Design review of a minibinder against a putative pre-16S rRNA nuclease

The starting design is a 64-residue, three-helix minibinder that sits mainly against one helix and the following loop of its target, a bacterial putative pre-16S rRNA nuclease. All structures and binding effects described here are computed, not measured.

Target sequence: MNHSNSTLLAFDYGQQRIGVAVGQTLVPSARPLCVLQSRQQIPDWNGISRLIQEWQPYTLIVGLPLHADGTEGMMAQAARRFARQLSGRYALPIEMIEETLSSVAASGRQRENAPKRRHTHLPIDAIAAQIILETWLAEHA

Starting design: LAGFKPDEEIYKEMSLEELEDTIEIISGLIEKALDYPPKERKEMVDVRIKFLKTIYKVIEEKLQ

This is the structural model for those sequences.
């Protein structure tokens, strides 16, 4: 279908940096895309707008960071607020994916997958966003 | 999508310039929705119009 949109963007929200991953549902896959730098804890909205214009996602996904016991703290509240900001700015559906220690898993994956290229490291925050998107894709397979 | 609706409080925290940029983005998404089949187009446009109406309400309040 000419108007089917399978593209997704996922965000690993942090007050200093926001990791971004891109993926698709038709051939389920996700990859890290970039890390956006916040200034004075303000998200890089121009950078986000450029990514949304470039990729034309039909749904946005935001990680919901939970404490080890499954409760929400200040970071979860900040991620929910970021999701509301995304929704208001782009009028796109937003889905939250519960996560625990996804940045730890991203750190471990980066050590295992460090490429021997011009880039010797994948950004940890973008890998965390990839894991968030992979989790969503696995739940919607 | 139950609960998918504009959040007026987010718009109150934005500058007039940011609200104008948001209107432009959402208007572009409405235009792109015209390429969709009629049922999907209607749903996409209806939701995006609700967002625009909320933005204009906040702008009007800021200008008072």

The binder's Leu1 and Phe4 rest on target Pro93, while its first helix lies along target Arg84, Gln85 and Gly88. Its second helix crosses target Arg89, Tyr90 and Ala91, with Glu18 forming a salt bridge to that arginine. From the third helix, Phe51 reaches target Gly88 and Ala91. Target residues are always identified as such, and all others belong to the binder. Each trial is compared with its parent, the best design up to that point.

1. Y36F+R48E changes a loop tyrosine lying against target His3 and a third-helix arginine that grazes target Ala91 and Leu92. The pair is predicted to impair binding severely and is dropped. No reliable bound arrangement emerges. Reversing the charge near the target's loop carbonyls may be unfavorable, but its effect cannot be separated from the loss of the tyrosine hydroxyl.

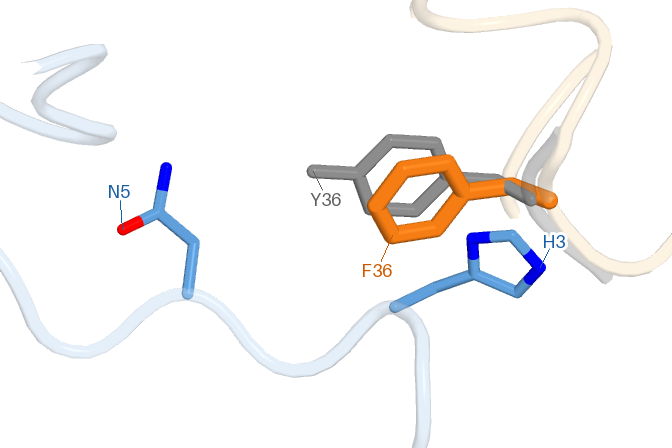
Y36F laid onto the parent's pose near target His3 and Asn5, with the old side chain gray, the new one orange and target residues blue. Only one of the repeated predictions is pictured each time, with dashes for its possible hydrogen bonds; the text follows the consensus of the predictions, so the two can differ.

2. I10V shortens a first-helix residue that rests on target Arg84 and Gln85. It is predicted to improve binding greatly, and the variant becomes the parent. Valine keeps both contacts, while Arg48 gains a hydrogen bond to the backbone of target Ala91 and Phe51 loses touch with target Gly88. Removing a methyl group may let the binder settle differently against the target.

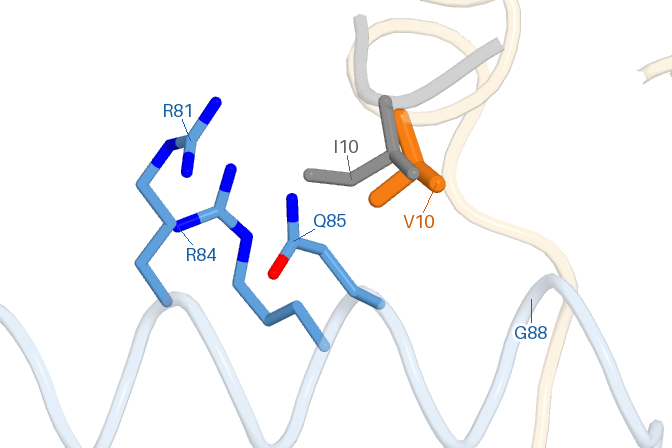
I10V beside target Arg81, Arg84, Gln85 and Gly88.

3. Y11I+D35N replaces a first-helix tyrosine, which covers target Gly88 and hydrogen-bonds to its backbone, and a second-helix aspartate that skims target His3. Predicted binding is strongly impaired, so the parent stays. The variant cannot be placed with confidence. Isoleucine has neither the ring nor the hydroxyl, a plausible cause, though this trial isolates neither substitution.

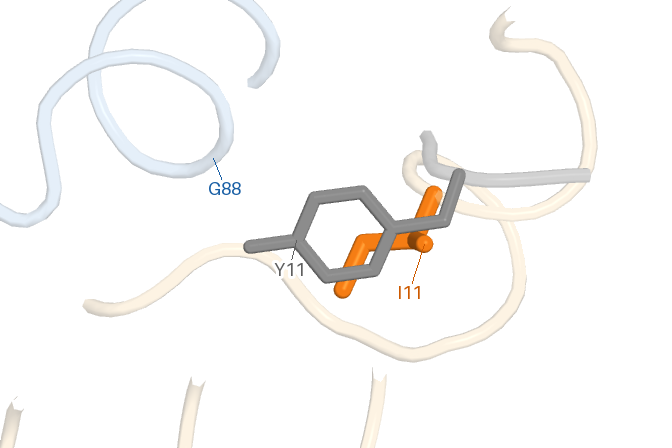
Y11I laid onto the parent's pose at target Gly88.

4. V10D+Y11L alters the valine on target Arg84 and Gln85 together with the tyrosine bonded to target Gly88. The combination is predicted to impair binding heavily and is set aside. It yields no dependable pose. Aspartate might seem a match for the nearby target arginine, but the pair probably gives up both nonpolar packing and a backbone hydrogen bond.

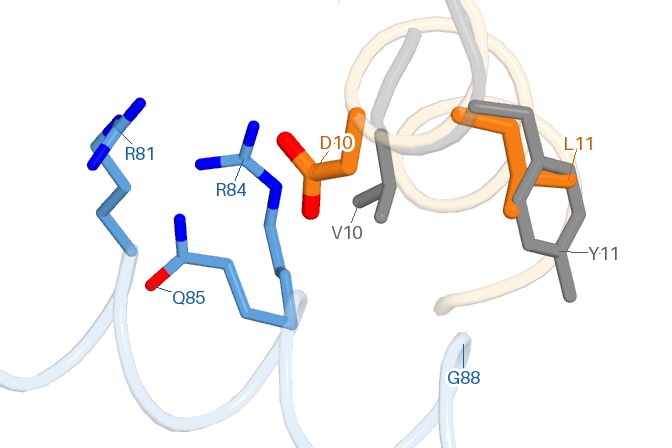
V10D+Y11L laid onto the parent's pose near target Arg81, Arg84, Gln85 and Gly88.

5. V10A+L29Q trims the valine touching target Arg84 and Gln85 and replaces a second-helix leucine at the fringe of target Tyr90 and Ala91. A large impairment of binding is predicted, and the parent stands. Where the variant sits is uncertain. Both substitutions reduce hydrophobic surface, and either could be responsible.

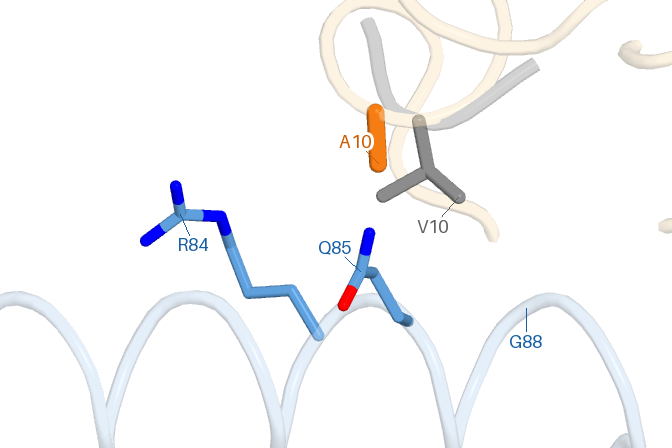
V10A with target Arg84, Gln85 and Gly88.

6. D35S removes the charge from a second-helix residue in marginal contact with target His3. Predicted binding is essentially unchanged, and the substitution is not taken up here. Serine makes no lasting target contact, suggesting that the aspartate contributes little in this parent.

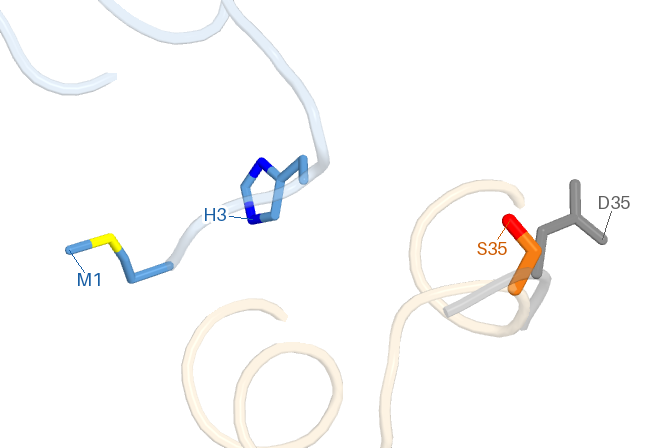
D35S near target Met1 and His3.

7. F4Y+T22Q adds a hydroxyl to the loop phenylalanine on target Ala91, Leu92 and Pro93, and lengthens the second-helix residue against target Arg89. Together they are predicted to impair binding sharply, and neither is kept. The binder adopts a different pose, with Tyr4 touching target Ala68 and hydrogen-bonding to target Glu98, and Gln22 bonding to the backbone of target Val104 and Ala105. One or both larger side chains may fit the original site poorly.

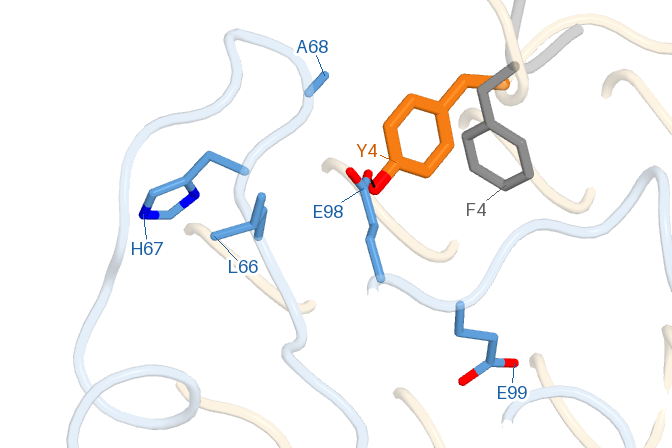
F4Y near target Leu66, His67, Ala68, Glu98 and Glu99, with the parent laid onto the new pose.

8. T22S takes a methyl group off the threonine lying against target Arg89. This is predicted to improve binding and is carried forward. Serine keeps the contact and adds a hydrogen bond to that arginine's backbone. Leu29 now meets target Leu92, and Phe51 regains target Gly88. The unbranched side chain probably orients its hydroxyl more freely in a tight space.

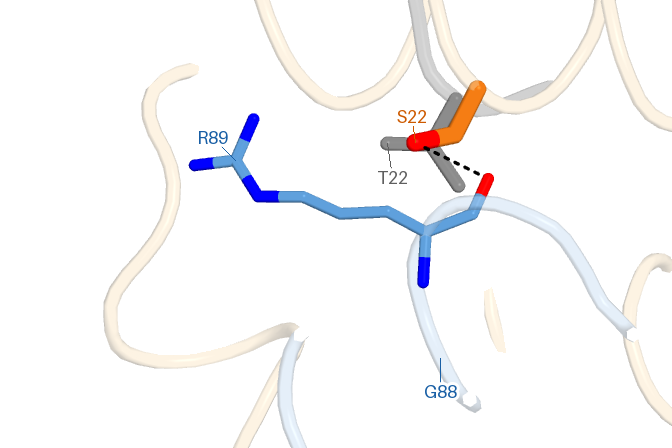
T22S beside target Gly88 and Arg89.

9. I25R puts a long, charged side chain where a second-helix isoleucine meets target Tyr90. The model predicts about the same binding, so the parent is retained. Arginine still touches that tyrosine, and also contacts and hydrogen-bonds to target Ser49. Its aliphatic stem may stand in for isoleucine, with the new bond offset by the cost of ordering a flexible chain.

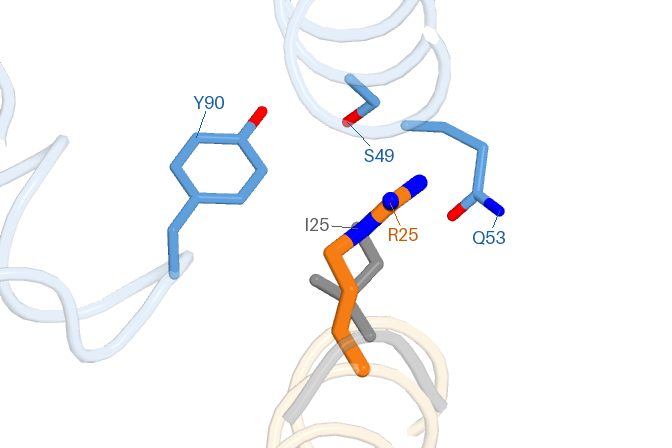
I25R with target Ser49, Gln53 and Tyr90.

10. Y11S exchanges the tyrosine that covers and hydrogen-bonds to target Gly88 for a small hydroxyl-bearing residue. It is predicted to impair binding drastically, and Tyr11 stays. No convincing complex forms. A hydroxyl alone appears insufficient, probably because the ring both supplies packing and holds it within reach of the target backbone.

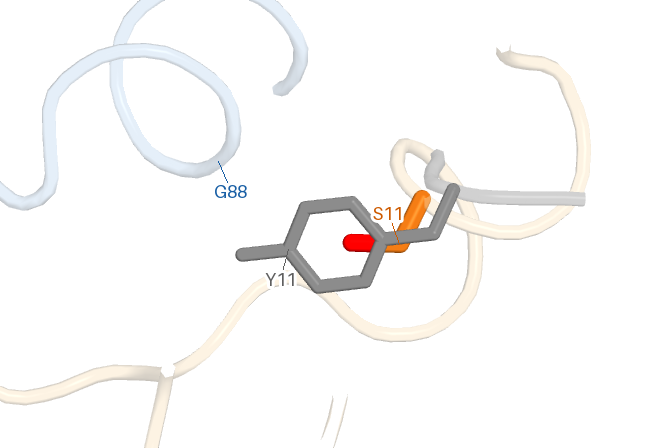
Y11S laid onto the parent's pose at target Gly88.

11. I26R replaces the second-helix isoleucine resting on target Ala91. Modelled binding is greatly impaired, and the variant is discarded. Its position on the target is unresolved. Arginine likely brings too much length and an unpaired charge into the middle of the interface, which seems less accommodating than the surroundings of position 25.

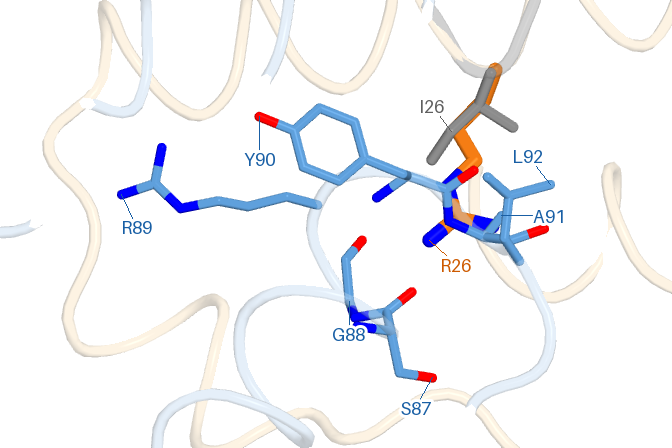
I26R laid onto the parent's pose along target Ser87 through Leu92.

12. R48H changes the third-helix arginine that hydrogen-bonds to the backbone of target Ala91. The substitution is predicted to impair binding severely and is not kept. His48 makes a bond to the same backbone, while Phe51 loses target Gly88. These modest contact changes do not explain so large an effect, though arginine's reach or charge may matter.

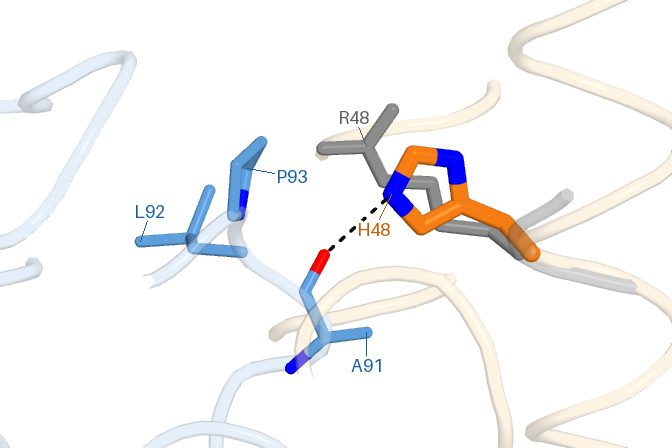
R48H beside target Ala91, Leu92 and Pro93.

13. F51Q swaps the third-helix ring lying over target Gly88 and Ala91 for a polar amide. The prediction is a major impairment of binding, leaving the parent in place. No trustworthy pose is found. These small target residues probably need a broad nonpolar cover that glutamine cannot provide.

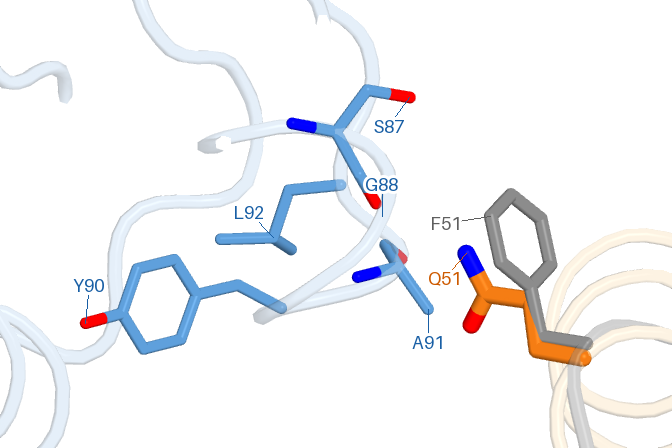
F51Q laid onto the parent's pose near target Ser87, Gly88, Tyr90, Ala91 and Leu92.

14. F4L puts an aliphatic side chain in place of the ring on target Ala91, Leu92 and Pro93. Binding is predicted to improve, making this the new parent. Leucine holds the same patch. Ile26 gains contact with target Tyr90 and Leu29 with target Ala91, while Val10 leaves target Arg84. The smaller residue may allow the second helix to sit closer.

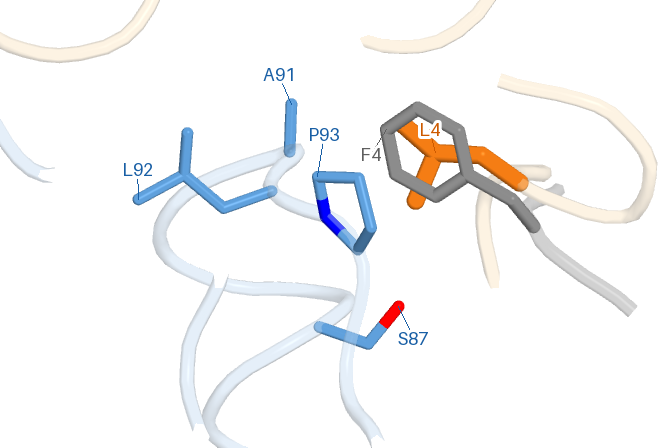
F4L with target Ser87, Ala91, Leu92 and Pro93.

15. S22E introduces an acid where serine touches target Arg89 and bonds to its backbone. It is predicted to impair binding profoundly, so Ser22 remains. The binder has no well-defined placement. Although glutamate could in principle pair with the arginine, it is probably too long for this space, and its carboxylate cannot donate a hydrogen bond to a backbone carbonyl.

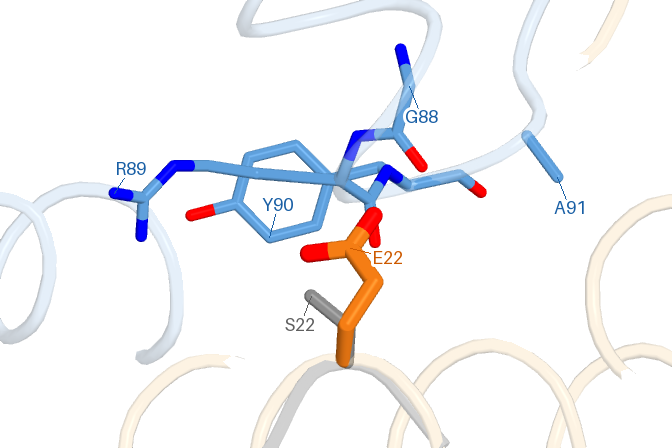
S22E laid onto the parent's pose near target Gly88, Arg89, Tyr90 and Ala91.

16. L4Y places an aromatic ring where leucine contacts target Ala91, Leu92 and Pro93. Computed binding is strongly impaired, and leucine is retained. Tyrosine keeps those contacts and hydrogen-bonds to the backbone of target Ala91. Asp7 and Val10 engage target Arg84 and Tyr36 reaches target Asn5, but Ile25 loses target Ser49 and Leu29 loses target Ala91. The bulkier ring may tilt the second helix away, outweighing the added contacts.

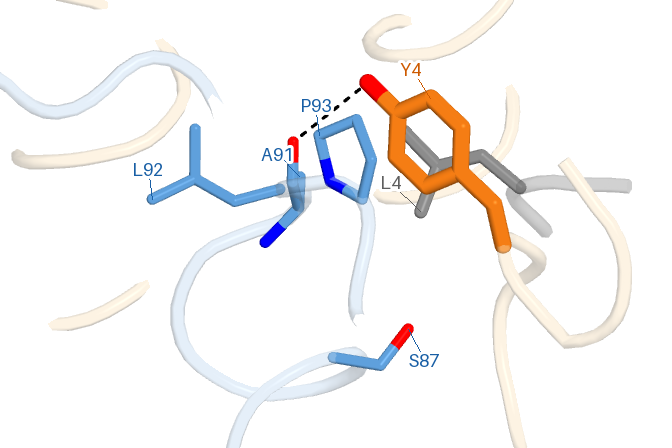
L4Y with target Ser87, Ala91, Leu92 and Pro93.

17. D21F+K32Y turns two charged second-helix residues, which only brush target Asn46 and Gln56 respectively, into aromatics. The pair is predicted to impair binding greatly and is dropped. Phe21 settles on target Ser49 and Tyr32 on target Gln56, while Leu29 loses target Ala91. Bulk at the polar rim may disturb central packing, though neither substitution can be singled out.

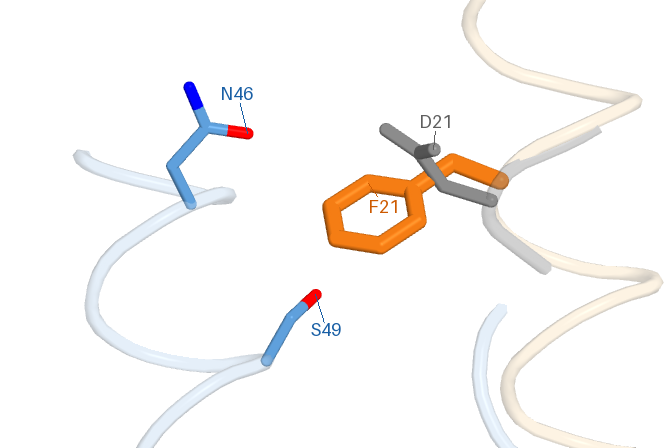
D21F near target Asn46 and Ser49.

18. D35S+M44H changes Asp35, whose backbone now hydrogen-bonds to target His3, and third-helix Met44, which has no persistent target contact. The combination is predicted to improve binding, and both substitutions are carried forward. Neither new residue touches the target consistently, so the contacts offer no explanation. D35S alone is neutral in trial 6, which hints at a role for His44, but the parent there is different.

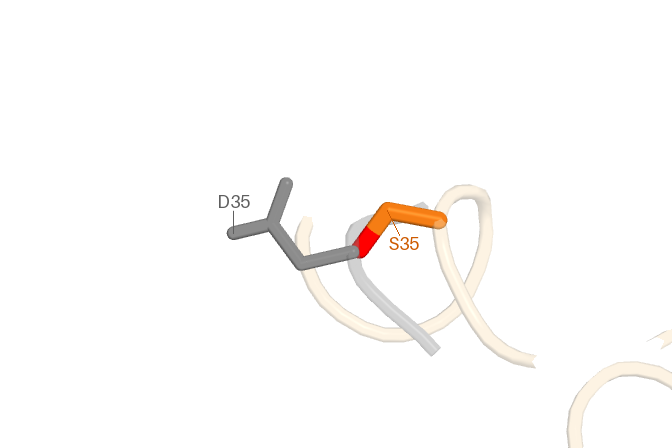
D35S, with no target residue close enough to be drawn.

19. F51L keeps the side chain over target Gly88 and Ala91 hydrophobic but makes it smaller. It is predicted to impair binding heavily, and Phe51 stays. Leucine reaches only target Ala91, and Ile25 loses target Ser49 and Gln53, although Asp7 gains a salt bridge to target Arg84. Taken with F51Q, this suggests that the ring's size and flat shape matter as well as its hydrophobicity.

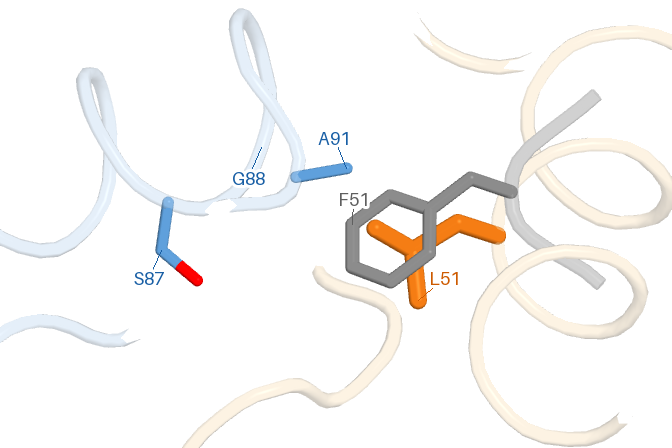
F51L beside target Ser87, Gly88 and Ala91.

The best design is the variant from trial 18, which carries F4L+I10V+T22S+D35S+M44H. Together these substitutions are predicted to improve binding greatly over the start, and the interface is modelled with confidence.

Final design: LAGLKPDEEVYKEMSLEELEDSIEIISGLIEKALSYPPKERKEHVDVRIKFLKTIYKVIEEKLQ

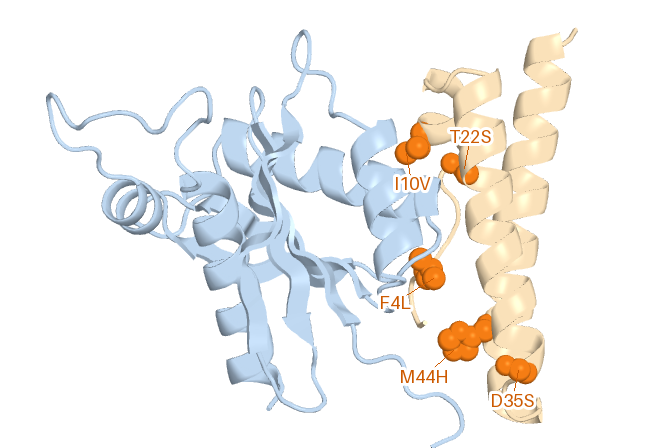
The final complex, with the target pale blue, the binder pale orange and side chains that differ from the start as orange spheres.

The predictions favor a binder that fits closely over target Gly88 through Pro93 and hydrogen-bonds to the backbone there. Tyr11 bonds to target Gly88, the small Ser22 to target Arg89 and the long Arg48 to target Ala91, while Glu18 pairs with the charge of target Arg89. Around these bonds, the preferred packing comes from an aromatic ring at position 51 and compact aliphatic side chains: leucine at 4, valine at 10 and isoleucine at 26, with Leu29 alongside. Position 25 tolerates arginine, and position 35 serine. The predictions argue against long charged residues at 22 or 26, tyrosine at 4, histidine at 48 and removal of the rings at 11 or 51. Extra contacts at the rim appear to be a poor trade when the second helix loses packing at the center.